Interviewer: The target is a flavin reductase like domain-containing protein from Pseudomonadota, with this sequence: MGSFATGVTIVTTMTDRGPLGMTVNSFTSVSLDPPLVLWSPARKSARFPAFEAANHFAVHILSADQRKLADMFSNSGFEAFDDLEYTRGIGDVPLLNDCTARFECSHAAGHDGGDHLIVVGEVLRISACDKPSLLFYRGEFTGFS

The starting binder is an antibody Fv, with these heavy and light chains: VH: EVQLVESGGGLVKPGGSLKLSCTASGFTFSDYGMSWVRQTPEKRLEWVAFITQSGSVKYYPDTVKGRFTISRDNAENTLYLQMSSLKSEDTAIYYCARSRGRIFAYWGLGTTLTVSS VL: DIQMTQSPSSLSASLGGRVTITCKASQDIYTVLAWYQHKPGKGPRLLIHYASRLQPGIPSRFSGSGSGRDYSFSISNLEPEDVATYYCLQDHKPTSFGAGTKLELK

Where do they meet?

Designer: The heavy chain covers a target helix carrying E52 and A53, and a strand running from H107 to H111. The light chain lies against target H56, I90 to D92, and L124. Both chains reach target N55. Numbering is sequential along each chain, with no antibody scheme applied. None of these binders has been made or tested, so every structure and outcome is a prediction.

Interviewer: Take S to D at heavy position 54 with Y to W at light position 50. Is that variant predicted to bind less or more avidly than the start?

Designer: Heavy S54 hydrogen bonds to target E52, while light Y50 hydrogen bonds to target H56 and rests against H56, I90, S106 and L124. Far less avidly, so the start remains the current lead. No reliable pose emerges. Aspartate might repel target E52, but either swap could be responsible.

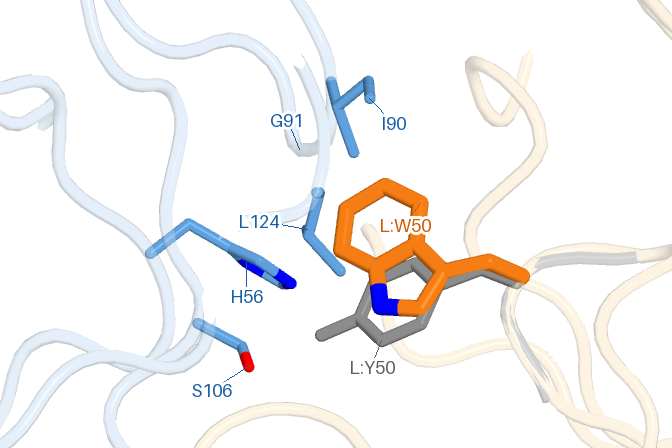
Y to W at light position 50, overlaid on the earlier pose near target H56, I90 and L124, with the old side chain gray, the new one orange and target residues blue. Each close-up shows one of several predicted models, with close polar atoms joined by dashes; a bond that most other predictions lack is treated as absent in the text.

Interviewer: Does S to K at heavy position 54, with V to R at light position 32, improve predicted binding?

Designer: Heavy S54 bonds to target E52, and light V32 leans on target H56. No, predicted binding is far worse, and both swaps are dropped. The pose is again uncertain. Since both charges at heavy 54 appear in poor variants, fit may matter more than charge, though the long light-chain arginine could also be at fault.

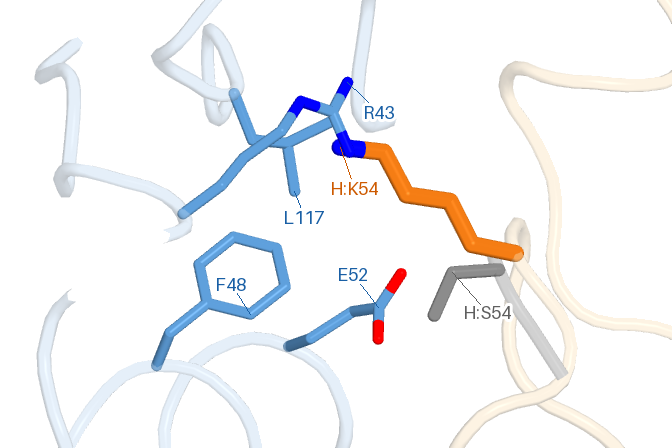
S to K at heavy position 54, overlaid on the earlier pose near target R43, F48 and E52.

Interviewer: Suppose someone swaps D to N at heavy position 31 and Y to W at light position 50. Is that an upgrade?

Designer: Heavy D31 pairs backbones with target G110 and hydrogen bonds to H111, while light Y50 spans the patch around target H56. The prediction is more of a wash, so neither stays. Heavy N31 keeps the aspartate's contacts, suggesting the charge is dispensable. Light W50 retains only target I90 and L124. Light Y30 loses its hold, but new hydrogen bonds from light H49 to target E122 and light H92 to target G91 may compensate. With tryptophan tolerated here, suspicion for the earlier loss shifts toward heavy D54.

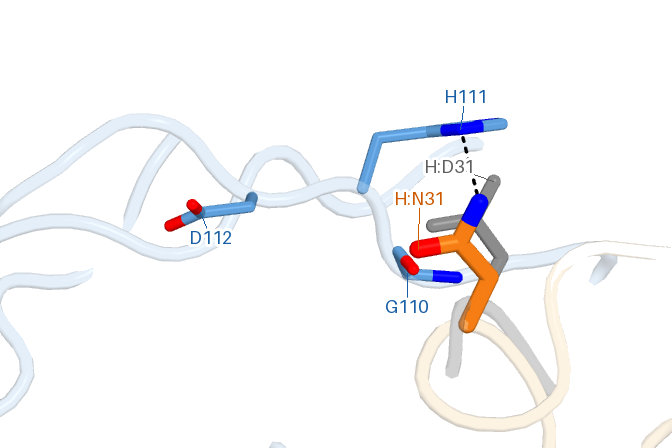
D to N at heavy position 31, beside target G110, H111 and D112.

Interviewer: What happens with Y to T at heavy position 32 and R to Q at light position 53?

Designer: Heavy Y32 rests on target A109, and light R53 lies against target L124, hydrogen bonding to its backbone. Predicted binding stays put, as does the current lead. Heavy T32 only grazes target A108, light Q53 only grazes target L124, and heavy Q53 loses its bond to target H107. Light Y30 gains contact with target R88, but that hardly explains why the losses cost so little.

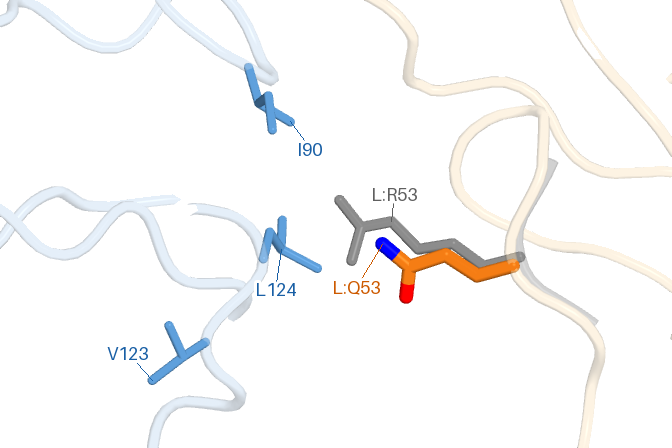
R to Q at light position 53, near target I90, V123 and L124.

Interviewer: With Y to V at heavy position 32 and S to P at heavy position 56, is binding expected to be less or more avid?

Designer: Heavy Y32 touches target A109, and heavy S56 hydrogen bonds to target E52. About equally avid in the prediction, so neither is kept. Heavy V32 just brushes target A108, and heavy P56 makes no lasting contact. The serine's bond may be expendable because heavy S54 also holds that glutamate.

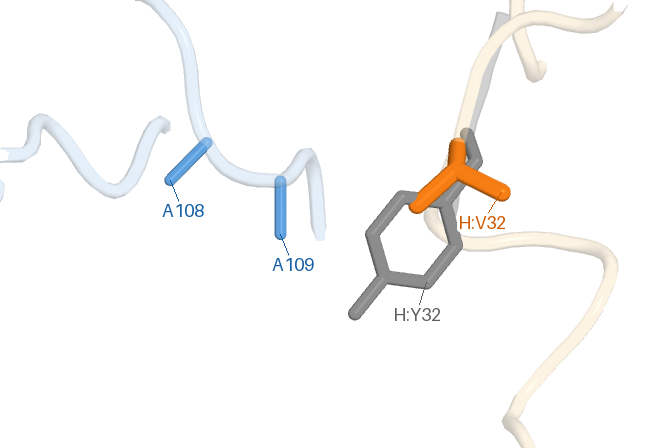
Y to V at heavy position 32, beside target A108 and A109.

Interviewer: Does Y to S at light position 50 improve binding on its own?

Designer: That tyrosine contacts target H56, I90, S106 and L124. No, the predicted effect is roughly neutral, and the tyrosine stays. Serine scarcely reaches target L124, but light R53 gains a salt bridge to target E122, which may offset the missing ring.

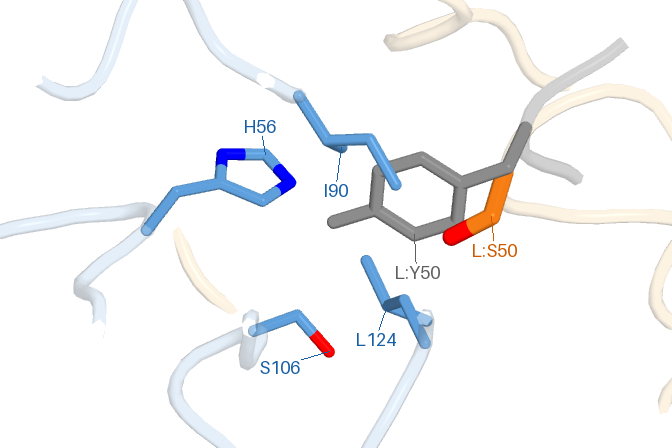
Y to S at light position 50, among target H56, I90, S106 and L124.

Interviewer: Would T to F at heavy position 52, with R to L at heavy position 100, be an upgrade?

Designer: Heavy T52 sits against target E52 and A53. Heavy R100 hydrogen bonds to their backbones and to target N55 and H107. No, it is a predicted downgrade, and both are discarded. Heavy F52 still touches the same helix residues, but heavy L100 only meets target A108. Heavy D31, Y32 and S54 also lose contacts. Leucine cannot replace arginine's hydrogen bonds, and the bulky phenylalanine may displace neighboring loops; their effects cannot be separated here.

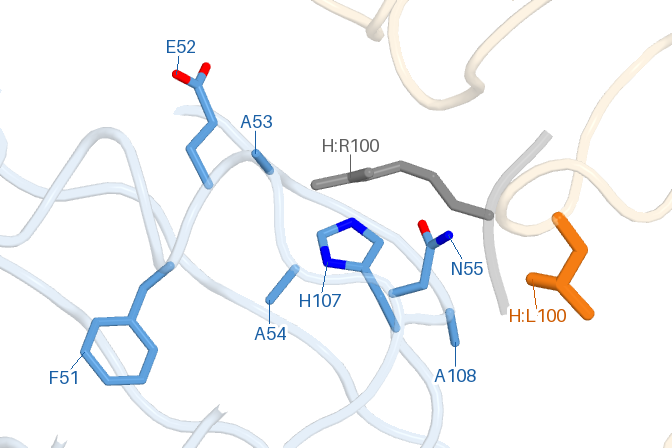
R to L at heavy position 100, near target E52, A53, N55, H107 and A108.

Interviewer: Say I introduce Q to P at heavy position 53 and H to N at light position 92. What happens to binding?

Designer: Heavy Q53 hydrogen bonds to target H107, and light H92 rests against target D92. Predicted binding decreases, so the current lead stands. Heavy P53 touches target E52 instead, while light N92 only skims target G91 and D92. Proline's side chain cannot hydrogen bond and its ring constrains the loop, a plausible cause, though the light swap may contribute.

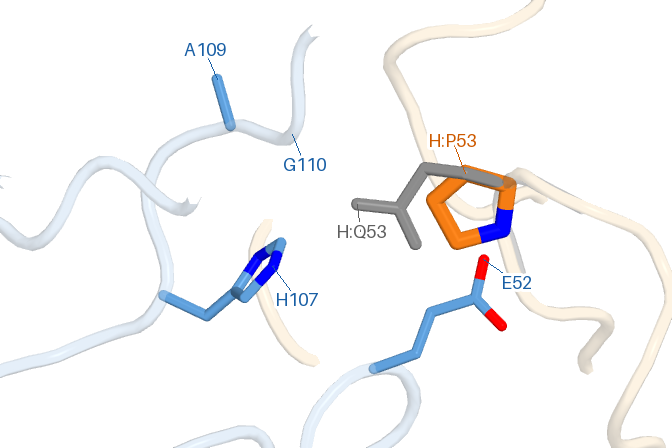
Q to P at heavy position 53, near target E52, H107, A109 and G110.

Interviewer: Does the variant with D to S at heavy position 31 bind less or more avidly than the current lead?

Designer: Heavy D31 lies against target G110 and H111, hydrogen bonding to both. More avidly, by prediction, and this becomes the current lead. Serine preserves those bonds and the packing against H111, though it no longer packs against G110. No new contact explains the gain. Perhaps a small neutral side chain is cheaper to draw out of water than a charged one, and fits more easily than asparagine.

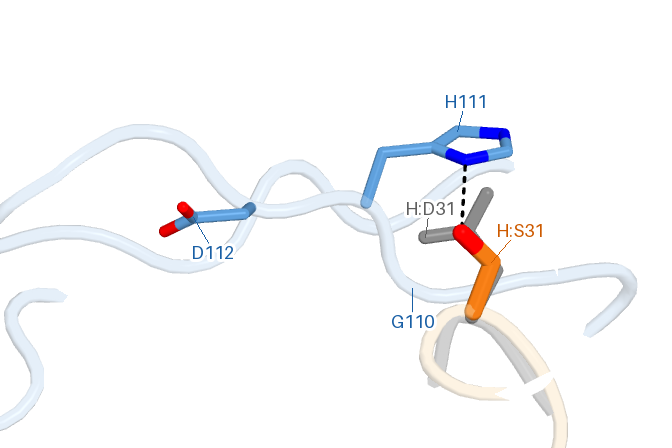
D to S at heavy position 31, beside target G110, H111 and D112.

Interviewer: Does T to F at light position 31, with Y to W at light position 50, improve binding?

Designer: Light T31 grazes target I90, and light Y50 has its bond to target H56 and the surrounding packing. No, it is predicted to be roughly neutral, and neither carries forward. Light F31 finds no stable contact, and light W50 covers target I90 and L124. Again light H49 gains a bond to target E122 while light Y30 lets go, so tryptophan seems to trade one set of contacts for another.

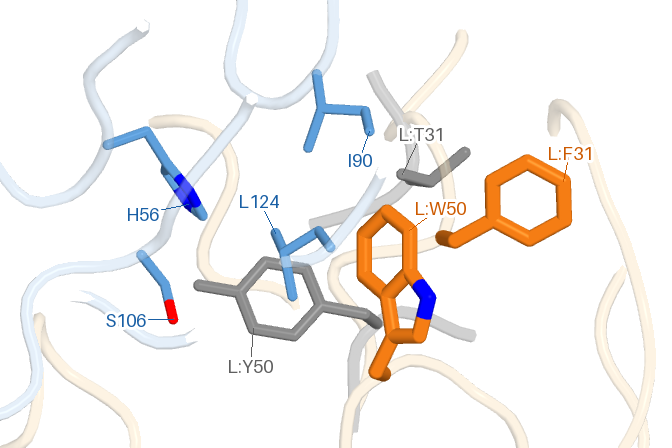
Y to W at light position 50 and T to F at light position 31, near target H56, I90, S106 and L124.

Interviewer: Suppose someone swaps F to V at heavy position 50 and Y to K at light position 30. An upgrade?

Designer: Heavy F50 has no consistent target contact. Light Y30 lies along target R88 and I90 to D92, pairing backbones with G91. It is a predicted wash, and neither is retained. Heavy V50 remains out of contact. Light K30 bonds to the backbone of target R88 and touches G89 and I90, while light H92 picks up target G91. This stretch apparently accepts alternative arrangements.

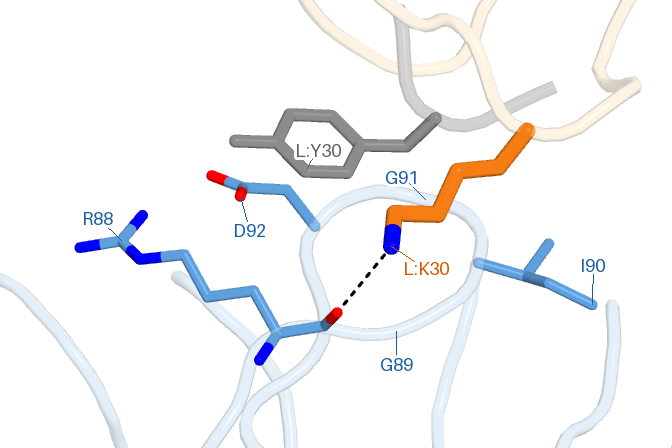
Y to K at light position 30, along target R88 through D92.

Interviewer: What happens with just Y to F at light position 30?

Designer: The tyrosine runs along that same target stretch, with its backbone bond to G91. Predicted binding holds steady, and the current lead is unchanged. Phenylalanine keeps that bond and the contacts with target R88, G91 and D92, suggesting the hydroxyl adds little.

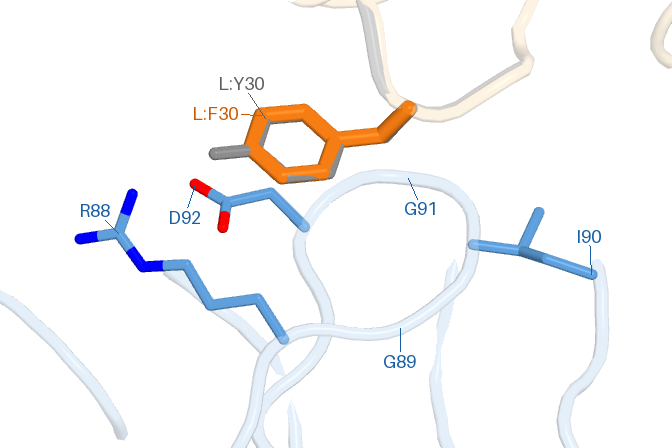
Y to F at light position 30, along target R88 through D92.

Interviewer: Is binding less or more avid with R to N at heavy position 100 and R to I at light position 53?

Designer: In the current lead's model, both arginines form salt bridges with target E122, and light R53 also touches target L124. Predicted binding is about equally avid, so both arginines stay. Heavy N100 only brushes target S106 to A108 and E122, and light I53 hardly reaches target L124. The contacts do not explain this tolerance, although salt bridges exposed to water often contribute little.

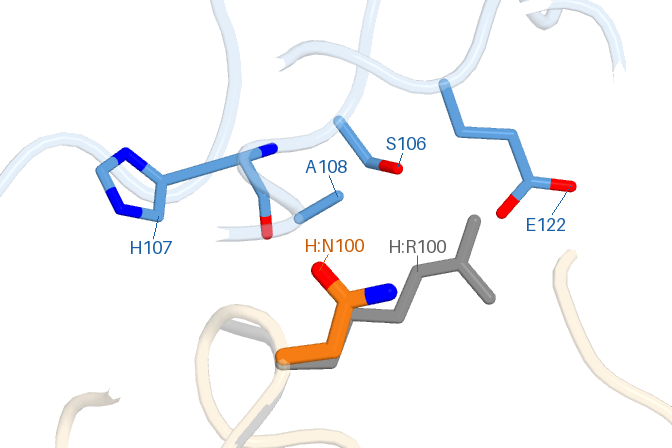
R to N at heavy position 100, near target S106, H107, A108 and E122.

Interviewer: Does Y to W at heavy position 32, with F to R at heavy position 50, improve binding?

Designer: Heavy Y32 rests on target A109, while heavy F50 has no regular partner. No, the prediction is roughly neutral, and neither is adopted. Heavy W32 covers target A108 and A109, heavy R50 grazes target N55, and heavy R100 gains a bond to the backbone of target A53. With smaller and larger residues tolerated, heavy 32 seems undemanding.

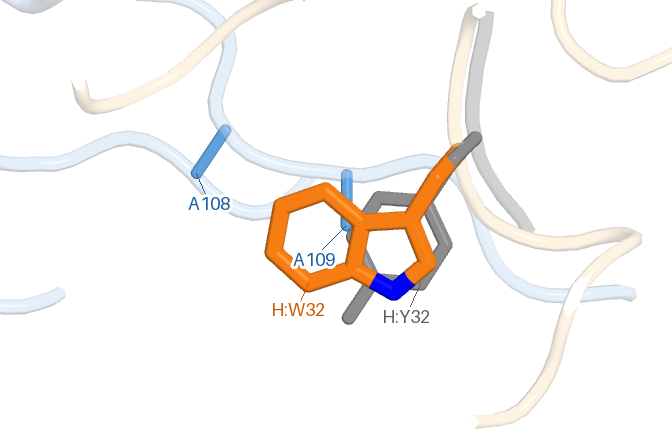
Y to W at heavy position 32, beside target A108 and A109.

Interviewer: Would Q to P at heavy position 53, with S to G at heavy position 99, be an upgrade?

Designer: Heavy Q53 bonds to target H107 and touches G110, while heavy S99 makes no sustained contact. No, it is a predicted downgrade, and both are dropped. Proline again meets only target E52, and glycine gains no contact. Both variants with this proline fare worse, which suggests the glutamine matters, although glycine could also loosen its own loop.

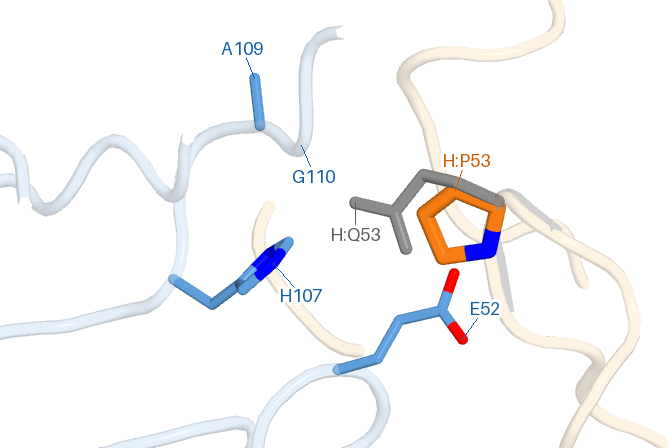
Q to P at heavy position 53, with target E52, H107, A109 and G110.

Interviewer: Say I introduce S to T at heavy position 54 and R to W at heavy position 102. What happens?

Designer: Heavy S54 hydrogen bonds to target E52, and heavy R102 only just reaches target N55. Predicted binding increases, making this the current lead. Threonine keeps the bonds and adds packing against target F48 and E52. Tryptophan lies against target N55, with a backbone hydrogen bond to it, and heavy Q53 gains a backbone bond to target E52. Unlike aspartate or lysine, threonine preserves a compact hydroxyl side chain, while tryptophan offers a broad packing surface. Either or both could explain the gain.

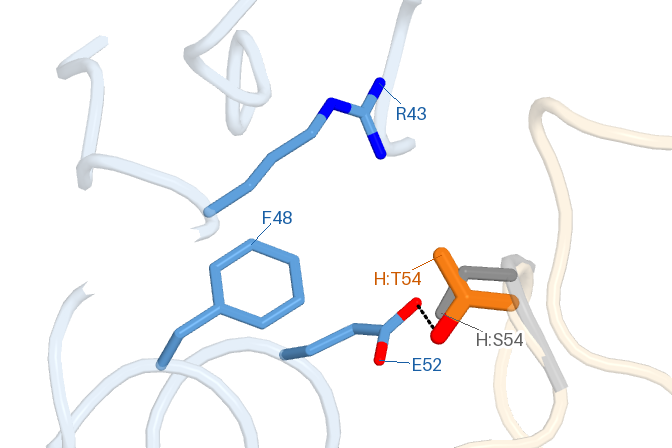
S to T at heavy position 54, near target R43, F48 and E52.

Interviewer: With Y to F at light position 30 and Q to E at light position 55, does the variant bind less or more avidly?

Designer: Light Y30 now only brushes target I90 and R125, and light Q55 has no persistent contact. More avidly, according to the prediction, so both carry forward. Light F30 skims target G89, I90 and R125, and light E55 still has no steady partner, so the contacts leave the gain unexplained. The phenylalanine's earlier neutrality hints at the glutamate, but its surroundings have since changed.

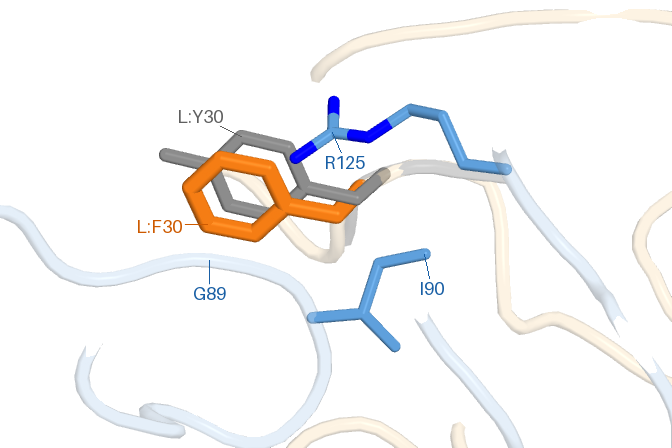
Y to F at light position 30, near target G89, I90 and R125.

Interviewer: Which design comes out best overall?

Designer: That one, carrying heavy S31, T54 and W102 with light F30 and E55. It is predicted to bind far better than the start, with a confidently modelled interface. Its sequence is: VH: EVQLVESGGGLVKPGGSLKLSCTASGFTFSSYGMSWVRQTPEKRLEWVAFITQTGSVKYYPDTVKGRFTISRDNAENTLYLQMSSLKSEDTAIYYCARSRGWIFAYWGLGTTLTVSS VL: DIQMTQSPSSLSASLGGRVTITCKASQDIFTVLAWYQHKPGKGPRLLIHYASRLEPGIPSRFSGSGSGRDYSFSISNLEPEDVATYYCLQDHKPTSFGAGTKLELK

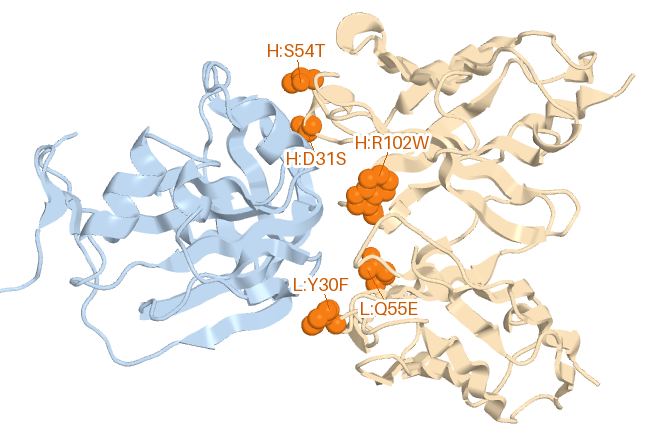
The whole final complex, with the target pale blue, the binder pale orange and side chains that differ from the start as orange spheres.

Interviewer: So what does this target want from a binder?

Designer: The predictions favor compact, neutral hydrogen bonders on the heavy chain: serine at 31 against target G110 and H111, glutamine at 53 reaching target H107, and threonine at 54 holding target E52. They favor that threonine together with tryptophan at heavy 102, against target N55.

On the light chain, H49, Y50 and R53 cover target E122 to L124, D91 bonds to target N55 and H56, and V32 and H92 meet target I90. Light F30 and E55 are favored as a pair, for unclear reasons. Heavy 32 and light 50 and 53 accept quite different side chains with little predicted change.

The predictions argue against charge at heavy 54 and proline at heavy 53, though neither appears in isolation. Light R32, light N92, heavy G99 and the pairing of heavy F52 with L100 also occur only in variants predicted to bind worse. Overall, they favor preserving the hydrogen bonds to target E52, H107, G110 and H111 while adding packing beside them.